Client: What part of the target does this binder cover?

Consultant: A stretch of beta strands and nearby loops, bearing aromatic and acidic side chains, on dihydrolipoamide acetyltransferase from Natrialba. All the structures and binding effects we discuss are computed, not measured.

Client: Here is the target sequence: MSPSRRRFLLGATGLTGATAGCLSYVRRVSPGLSIASSYPDEIALEIEIAPDYGEDPVFTDRIVIDGEESRIERDEVVTGWYGDEFFVSVESEPAPELLDDVFHTYWELTCVGNGRIEDHLRILVTEWKEIRLRPNRCS

And the starting 80-residue minibinder: EESDLLIDFREDGAVRETIGDVDVRYDPDTRRIIVNVGGEEFESDADDDIATFKVEDDDIESVRVQRVGPNRVFVNVKEA

Computed backbone of the complex, before any changes:
Amino acid sequence: MSPSRRRFLLGATGLTGATAGCLSYVRRVSPGLSIASSYPDEIALEIEIAPDYGEDPVFTDRIVIDGEESRIERDEVVTGWYGDEFFVSVESEPAPELLDDVFHTYWELTCVGNGRIEDHLRILVTEWKEIRLRPNRCS
Amino acid sequence: EESDLLIDFREDGAVRETIGDVDVRYDPDTRRIIVNVGGEEFESDADDDIATFKVEDDDIESVRVQRVGPNRVFVNVKEA
């Protein structure tokens, strides 16, 4: 198989004659998320991930954390390709006062094709129930 | 009563009116979010992801802003 810019079936850029249905299309990935908590008591997180603000979620989960936790993982929470964005919303409960603390971020997939680094969303719960949303980013 | 909106400053440095006299703008040089309520101006810390401003206004109790992307802010307005 002799790759070139016009005939690379495994290359990064599609060619005019090859774009009609060959390997010039981008690769999809299904990244995951992780949760770590410094909160000493029980907390429940309601997680929603949508294609954009105001759209129906494509991923929902409710995760109960019983005290401090170094790492909880959920695999394949969204599926997309380079440059896709997702709107993340996380709300904590069961305390009534925590129902007003909805935390948001956009998560852009920037690591597709990087090789060693995969897209990943970190969710960090502070000792005061504050939620920090940290998608990784690739240059 | 609460109202939510998303502002994307890449398009026009958007000023958004959500209830009466609430305006939100972004200073790219300082990375601060500036909220104006009825002529009173509030400014976020550049290092904070979330800022809540309690205001004395007939219609508005507080405005909360969250950085949700490099040039995007989620705004929550809580009515008095």
């Amino acid at each position: 198989m002799s790759p070139s810019r016009r005939r690379f079936l495994l290359g990064a850029t599609g060619l005019t004659g090859a774009t009609a249905g060959c390997l010039s299309y981008v690769r999809r990935v299904s990244p995951g998320l992780s949760i770590a908590s410094s909160y000493p008591d029980e907390i429940a997180l309601e997680i929603e991930i949508a294609p954009d603000y105001g759209e129906d979620p494509v991923f929902t989960d409710r995760i109960v954390i019983d005290g401090e936790e170094s790492r909880i993982e959920r695999d394949e929470v969204v599926t997309g390709w380079y440059g896709d964005e997702f709107f993340v919303s996380v709300e904590s409960e069961p305390a009534p006062e925590l129902l007003d603390d909805v935390f948001h971020t956009y998560w852009e997939l920037t690591c597709v094709g990087n090789g060693r680094i995969e897209d990943h969303l970190r969710i960090l719960v502070t000792e005061w129930k504050e939620i920090r949303l940290r998608p990784n980013r690739c240059s | 009563e609460e109202s939510d909106l998303l502002i994307d400053f890449r398009e026009d440095g958007a000023v958004r009116e959500t209830i009466g006299d609430v305006d939100v703008r972004y200073d790219p040089d300082t990375r601060r979010i500036i909220v104006n309520v009825g002529g009173e101006e509030f400014e976020s810390d550049a290092d904070d992801d979330i800022a809540t401003f309690k205001v004395e206004d007939d219609d508005i109790e507080s405005v909360r802003v969250q950085r949700v992307g490099p040039n995007r802010v989620f705004v929550n307005v809580k009515e008095a």

What happens with I50M/G69S/N76L in the binder?

Consultant: Ile50, on strand 6, rests against the target's Phe103, while Gly69 and Asn76 make no lasting target contact. Predicted binding is much stronger, so this design becomes the current lead. Met50 keeps the Phe103 contact, Ser69 meets the target's Tyr106, and Leu76 stays uninvolved. The binder's Asp4 gains a hydrogen bond to target Tyr53 and its Val68 reaches target Phe87, though its Asp49 loses a salt bridge to target Arg134. A closer fit to the aromatic surface may explain the gain, but no single mutation can take credit.

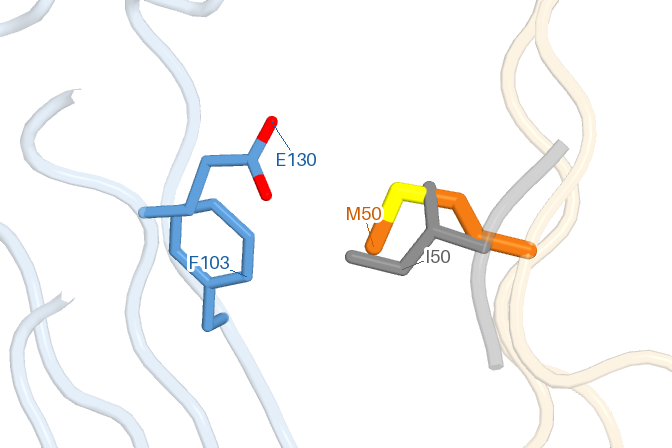
I50M near Phe103 and Glu130, with the old side chain gray, the new one orange and target residues blue. The close-ups each come from a single predicted structure, whose polar contacts are dashed; the description keeps to bonds found in a majority of the models.

Client: What about L5F/V68M/F74K?

Consultant: Leu5 grazes the target's Tyr53. Val68, on strand 7, contacts target Phe87, His104, Thr105 and Tyr106, pairing backbones with Tyr106. Phe74, on strand 8, lies against target Tyr53, Phe87 and His104. The design is a far poorer predicted binder, with no reliable placement on the target. Methionine may crowd the strand pairing, and lysine would put a charge among aromatic rings.

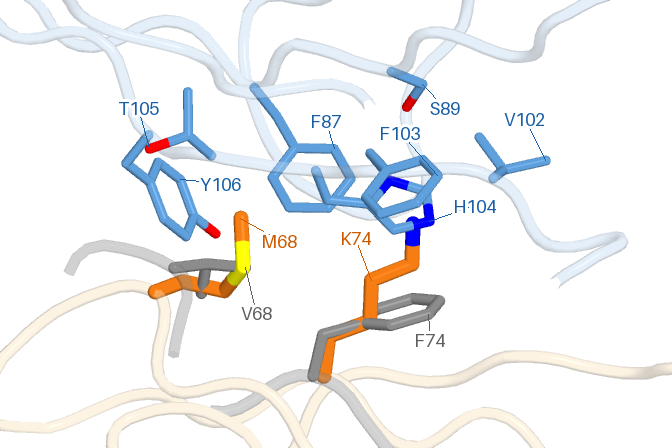
V68M and F74K, overlaid on the earlier pose, with target Phe87, His104, Thr105 and Tyr106.

Client: And F9P/S69G?

Consultant: Phe9 sits in a loop without steady target contact, and Ser69 touches the target's Tyr106. The modelled interaction gets much weaker, and the binding arrangement becomes uncertain. Glycine gives up the side chain that met Tyr106, but proline could also distort its loop.

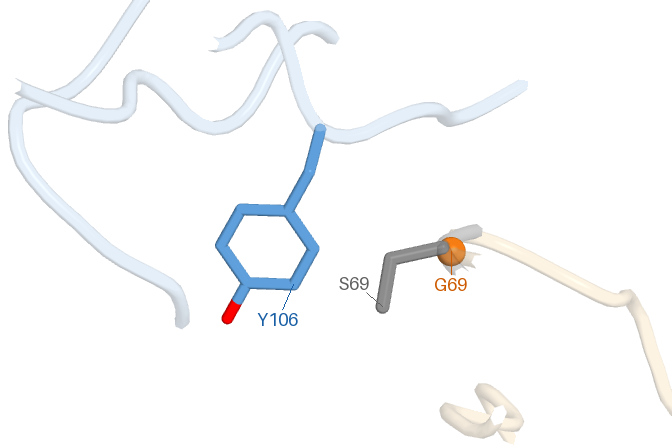
S69G beside the target's Tyr106.

Client: How does L6F/Q66H fare?

Consultant: Leu6, on strand 1, nestles against the target's Tyr53 and Tyr106. Gln66, on strand 7, contacts target Phe103 and His104 and hydrogen-bonds to the His104 backbone. This design underperforms badly in silico, leaving no dependable complex. Rigid rings may fit poorly where leucine and glutamine can adapt.

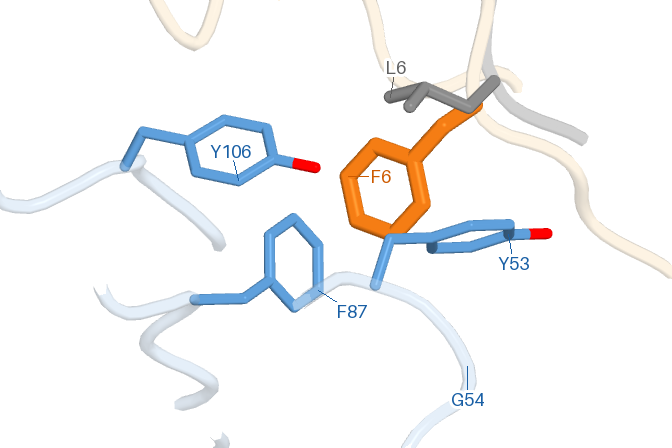
L6F, overlaid on the earlier pose, with target Tyr53, Phe87 and Tyr106.

Client: What does F9Q/D58P do?

Consultant: Phe9 and Asp58 are binder loop residues with no persistent target contact. Predicted affinity is far lower. Neither replacement engages the target either, so the contacts don't explain it; an effect on the binder's own fold is possible.

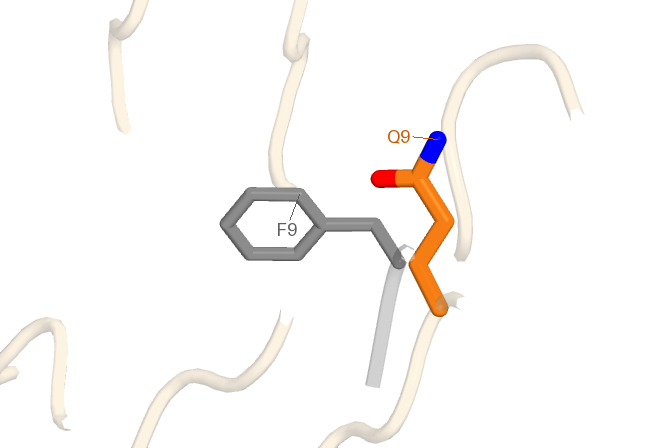
F9Q, with the old binder overlaid on the new pose and no target residue near enough to draw.

Client: And R72Y/L76M?

Consultant: Arg72, on strand 8, forms a salt bridge with the target's Glu85 and leans on its Tyr106. Leu76 has no regular target partner. Predicted binding is much weaker, and no convincing docking emerges. Tyrosine could still lie against a ring, but it cannot replace the positive charge facing Glu85, which may be the problem.

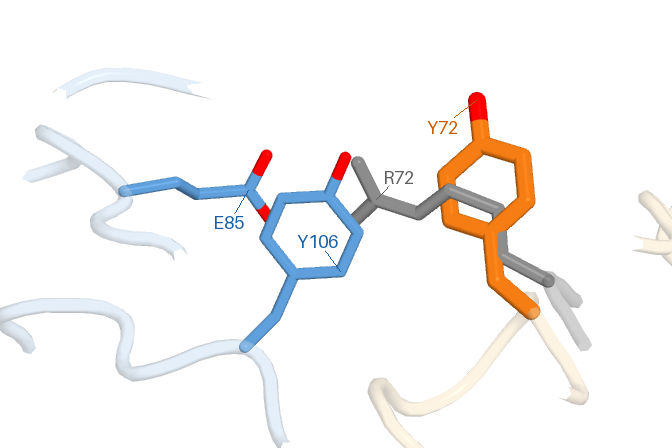
R72Y with the target's Glu85 and Tyr106.

Client: What comes of E2Y/D4I/F74A?

Consultant: Glu2 only brushes the target's Asp100, Asp4 touches and hydrogen-bonds to target Tyr53, and Phe74 meets that tyrosine along with target Phe87 and His104. The result is a much poorer predicted binder whose position is unresolved. Isoleucine has no side-chain hydrogen bond to offer, and alanine may be too small to cover the aromatic patch.

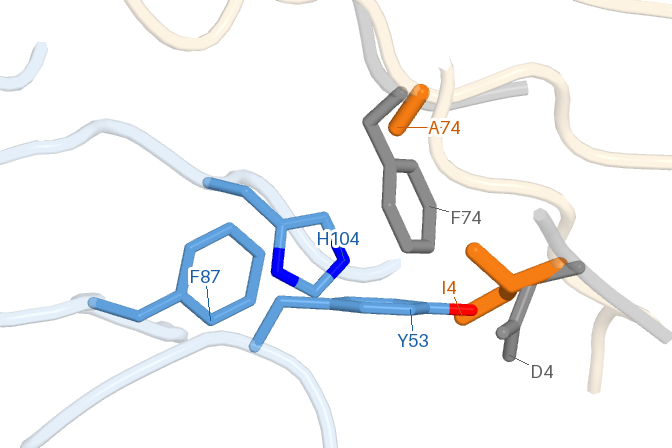
D4I and F74A, overlaid on the earlier pose, with target Tyr53, Phe87 and His104.

Client: How about M50I/S62A?

Consultant: Met50 lies on the target's Phe103, and Ser62, on strand 7, has no stable target contact. The modelled interaction gets weaker. Ile50 still touches Phe103, and the binder's Ala62 and Lys78 meet target Leu99. However, binder Val68 and Phe74 lose target Phe87, and binder Gln66 no longer rests on target His104. The binder seems to shift off the aromatic patch, through either mutation or both.

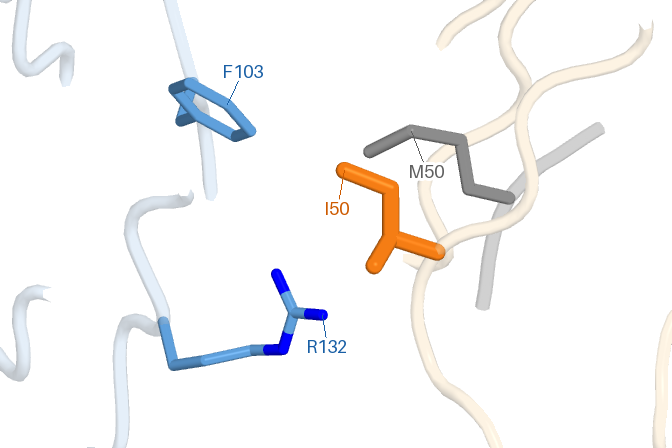
M50I near the target's Phe103 and Arg132.

Client: What happens with L6F/R64K?

Consultant: Leu6 contacts the target's Tyr53 and Tyr106, while Arg64, on strand 7, hydrogen-bonds to the backbone of target Val102. Predicted affinity drops sharply, and the complex is poorly defined. Both designs containing Phe6 fare this way, which suggests crowding, though lysine also lacks arginine's reach and broad hydrogen-bonding group.

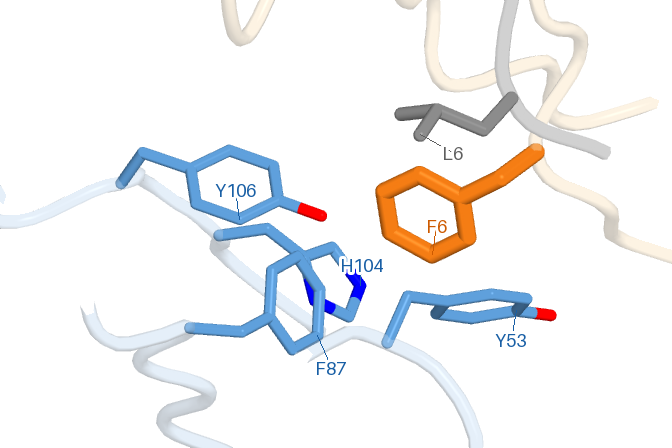
L6F among the target's Tyr53, Phe87, His104 and Tyr106.

Client: And R10I/R72D?

Consultant: Arg10, in a loop, skims the target's Glu85, the salt-bridge partner of Arg72, which also touches target Tyr106. The design underperforms by a wide margin in silico and has no trustworthy orientation. Removing both positive charges and placing an acid near Glu85 probably turns attraction into repulsion.

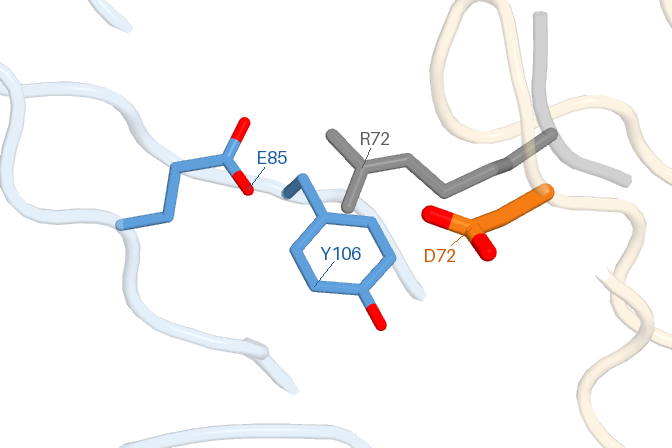
R72D, overlaid on the earlier pose, with target Glu85 and Tyr106.

Client: What does E2R/F74V do?

Consultant: Glu2, on strand 1, hardly reaches the target's Asp100, and Phe74 sits against target Tyr53, Phe87 and His104. Predicted affinity is higher, making this the current lead, with the earlier I50M/G69S/N76L retained. Arg2 forms a salt bridge with target Glu91 and a hydrogen bond to the Asp100 backbone. Val74 keeps Phe87 and His104 but not Tyr53, and the binder's Leu6 loses target Tyr106. A positive charge plausibly suits this acidic region, while valine seems large enough for the patch, though their effects aren't separated.

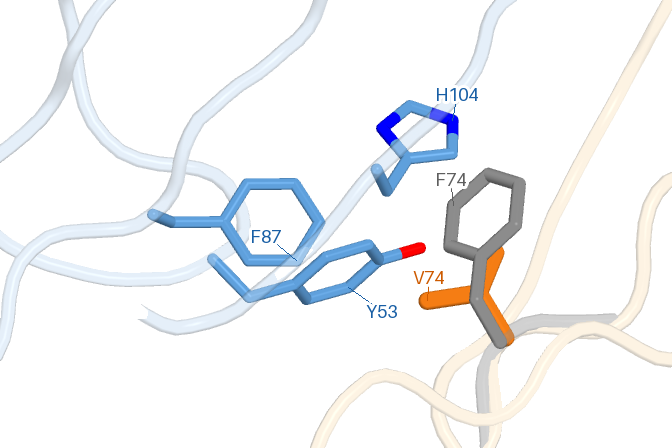
F74V with the target's Tyr53, Phe87 and His104.

Client: How does L6D/R72W/K78N fare?

Consultant: In the current lead, Leu6 touches the target's Tyr53, Arg72 engages target Glu85 and Tyr106, and Lys78, on strand 8, forms a salt bridge with target Asp100. Predicted binding is far weaker, with no credible docked structure. The mutations remove the charges behind those salt bridges and put an acid at a hydrophobic contact, any of which could hurt.

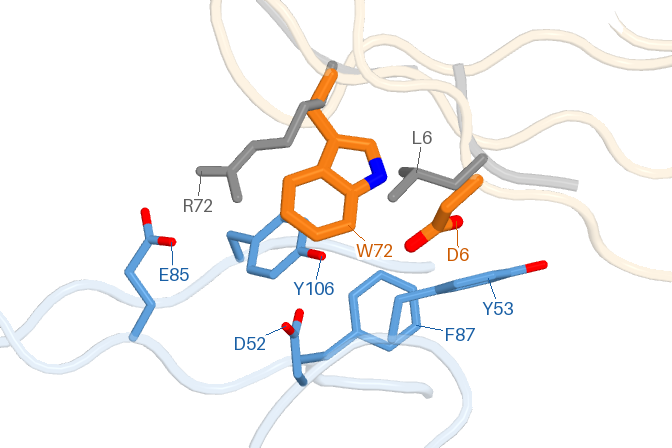
R72W and L6D, overlaid on the earlier pose, with target Tyr53, Glu85 and Tyr106.

Client: What about D4F/K78H?

Consultant: Asp4 hydrogen-bonds to the target's Tyr53, including through its backbone, and Lys78 pairs with target Asp100. This is a poorer predicted binder. Phe4 lies against target Val102 and His104 instead, and His78 against target Leu99. The binder's Arg2 and Arg64 gain salt bridges to target Asp101 and Asp100, respectively. Apparently these new contacts don't repay the loss of the original polar ones.

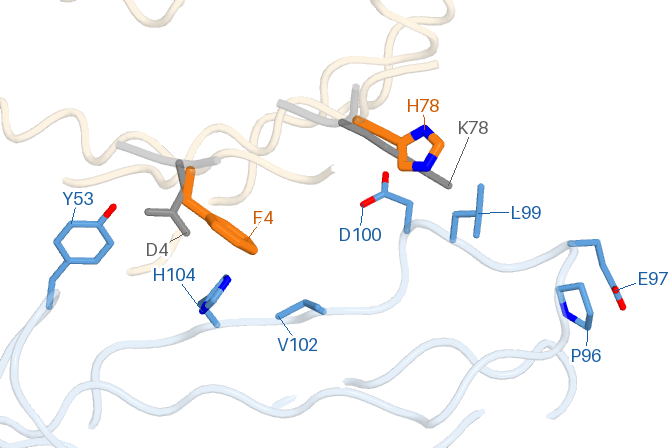
D4F and K78H with the target's Tyr53, Leu99, Asp100, Val102 and His104.

Client: And L5Y/R64Q/V68I?

Consultant: Leu5 has only a glancing contact with the target's Tyr53. Arg64 lies against target Asp101, forms a salt bridge with it and hydrogen-bonds to the Val102 backbone. Val68 sits where the binder and target strands pair. The modelled interaction gets far weaker, and the binder's placement is doubtful. Glutamine removes the charge, and even isoleucine's extra carbon may be too much at the pairing site.

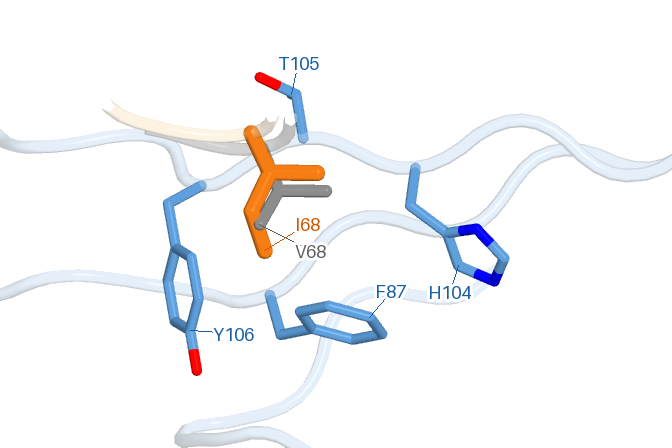
V68I with the target's Phe87, His104, Thr105 and Tyr106.

Client: What comes of L6I/V74E/K78S?

Consultant: Leu6 rests on the target's Tyr53, Val74 on its Phe87 and His104, and Lys78 bridges to its Asp100. In silico the design underperforms heavily, without a well-defined complex. Burying glutamate against the rings is probably costly, and serine gives up the salt bridge, so the milder L6I can't be judged.

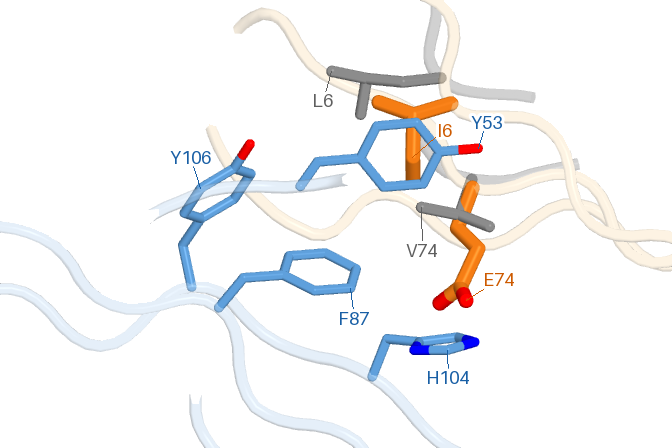
V74E and L6I, overlaid on the earlier pose, with target Tyr53, Phe87 and His104.

Client: How about L6Q/R67L?

Consultant: Leu6 contacts the target's Tyr53, and Arg67, on strand 7, just grazes target His104. Predicted affinity is much lower, and no binding mode stands out as reliable. Glutamine may be too polar to stand in for leucine against the ring, although R67L could contribute.

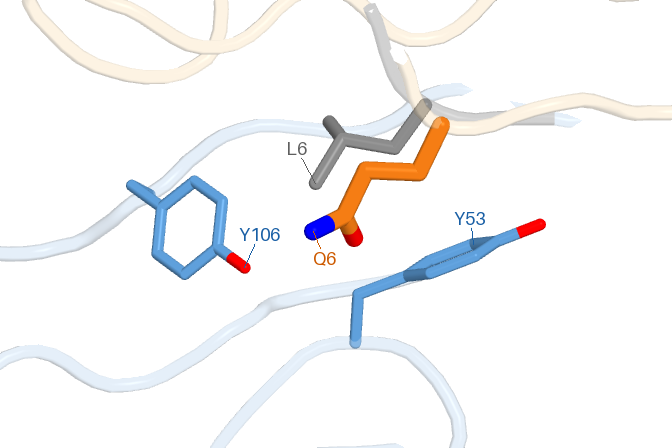
L6Q near the target's Tyr53 and Tyr106.

Client: What happens with R2E/L5I/K78E?

Consultant: Arg2 engages the target's Glu91 and Asp100 backbone, Leu5 brushes target Tyr53, and Lys78 pairs with Asp100. Predicted binding is weaker. Glu2 sits near the like charge of target Asp101, and Glu78 has no lasting partner. Ile5 makes a backbone hydrogen bond to Tyr53, and the binder's Arg64 gains contact and a salt bridge with Asp100. Those gains likely fail to offset presenting acids to an acidic loop.

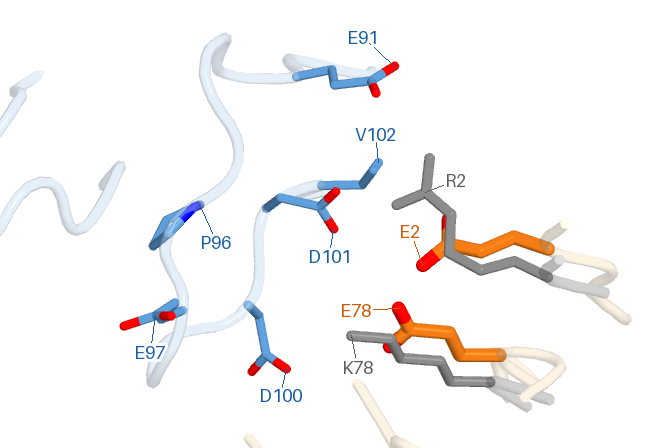
R2E and K78E with the target's Glu91, Asp100 and Asp101.

Client: And D4I/V68H/K78V?

Consultant: Asp4 hydrogen-bonds to the target's Tyr53, Val68 fits against target Phe87 and His104 through Tyr106, and Lys78 bridges to target Asp100. The design is a far poorer predicted binder, and where it sits is unclear. Histidine, like the other larger residues at 68, may obstruct strand pairing, while the other mutations remove polar side chains that held the target.

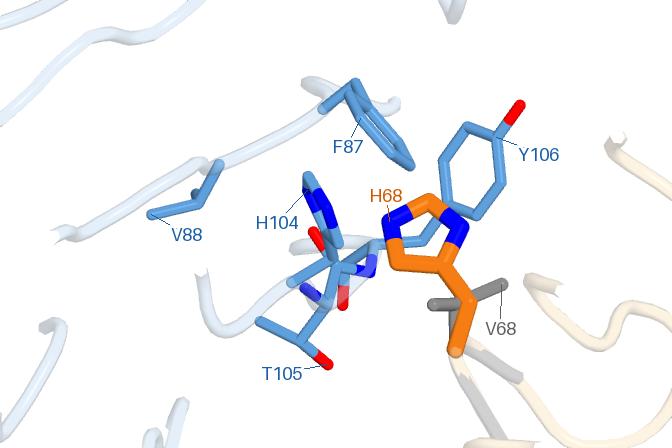
V68H, overlaid on the earlier pose, with target Phe87, His104, Thr105 and Tyr106.

Client: What does R2Y/R72M do?

Consultant: Arg2 and Arg72 form salt bridges with the target's Glu91 and Glu85, and also contact its Asp100 backbone and Tyr106, respectively. The modelled interaction gets much weaker, with no dependable geometry. Both replacements are neutral, so lost charge pairing is the likely cause.

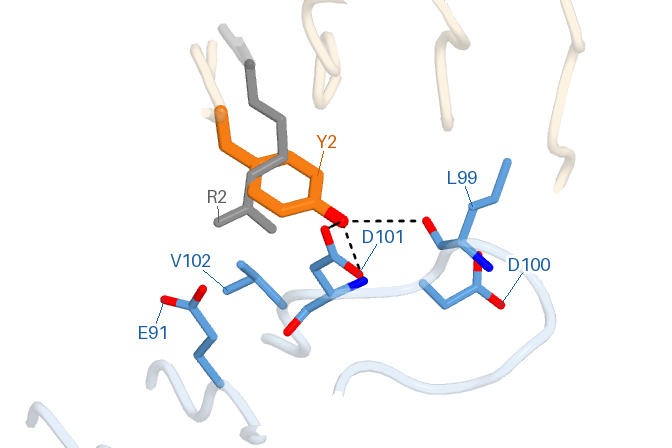
R2Y with the target's Glu91, Asp100 and Asp101.

Client: Which design is best overall?

Consultant: The current lead, carrying E2R/I50M/G69S/F74V/N76L. Its predicted binding is far stronger than the starting design's, and its interface is modelled with confidence.

Its sequence is: ERSDLLIDFREDGAVRETIGDVDVRYDPDTRRIIVNVGGEEFESDADDDMATFKVEDDDIESVRVQRVSPNRVVVLVKEA

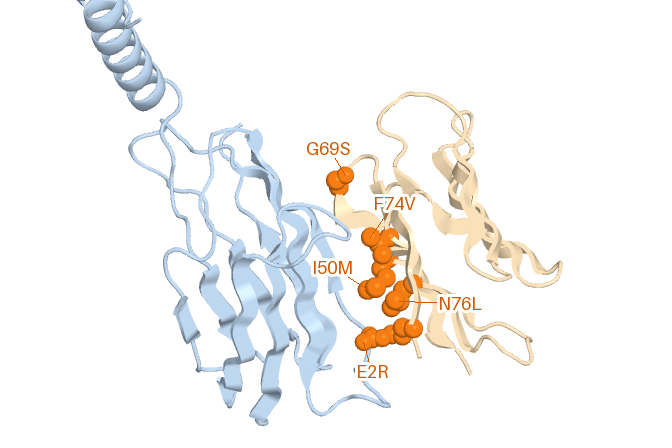
The final complex, with the target pale blue, the binder pale orange and side chains that differ from the start as orange spheres.

Client: So what does this target want from a binder?

Consultant: The predictions favor compact hydrophobic side chains on its aromatic patch and positive charges facing its acids. Because mutations always come in groups, the preference at each position is an inference.

At the center, binder Val68 pairs backbones with target Tyr106, and both it and Val74 cover target Phe87 and His104. Binder Met50 and Gln66 meet target Phe103, with Gln66 also hydrogen-bonding to the His104 backbone, and binder Ser69 touches Tyr106. The target's Tyr53 takes a hydrophobic contact from Leu6 and hydrogen bonds from Asp4. Around these, the binder's Arg2, Arg64, Arg72 and Lys78 pair with the target's Glu91, Asp101, Glu85 and Asp100, respectively.

The predictions argue against neutralizing or reversing those charges, enlarging position 68, putting a charge or something as small as alanine at 74, and replacing Leu6 or Asp4. They also suggest caution with proline in the binder's loops, even away from the interface.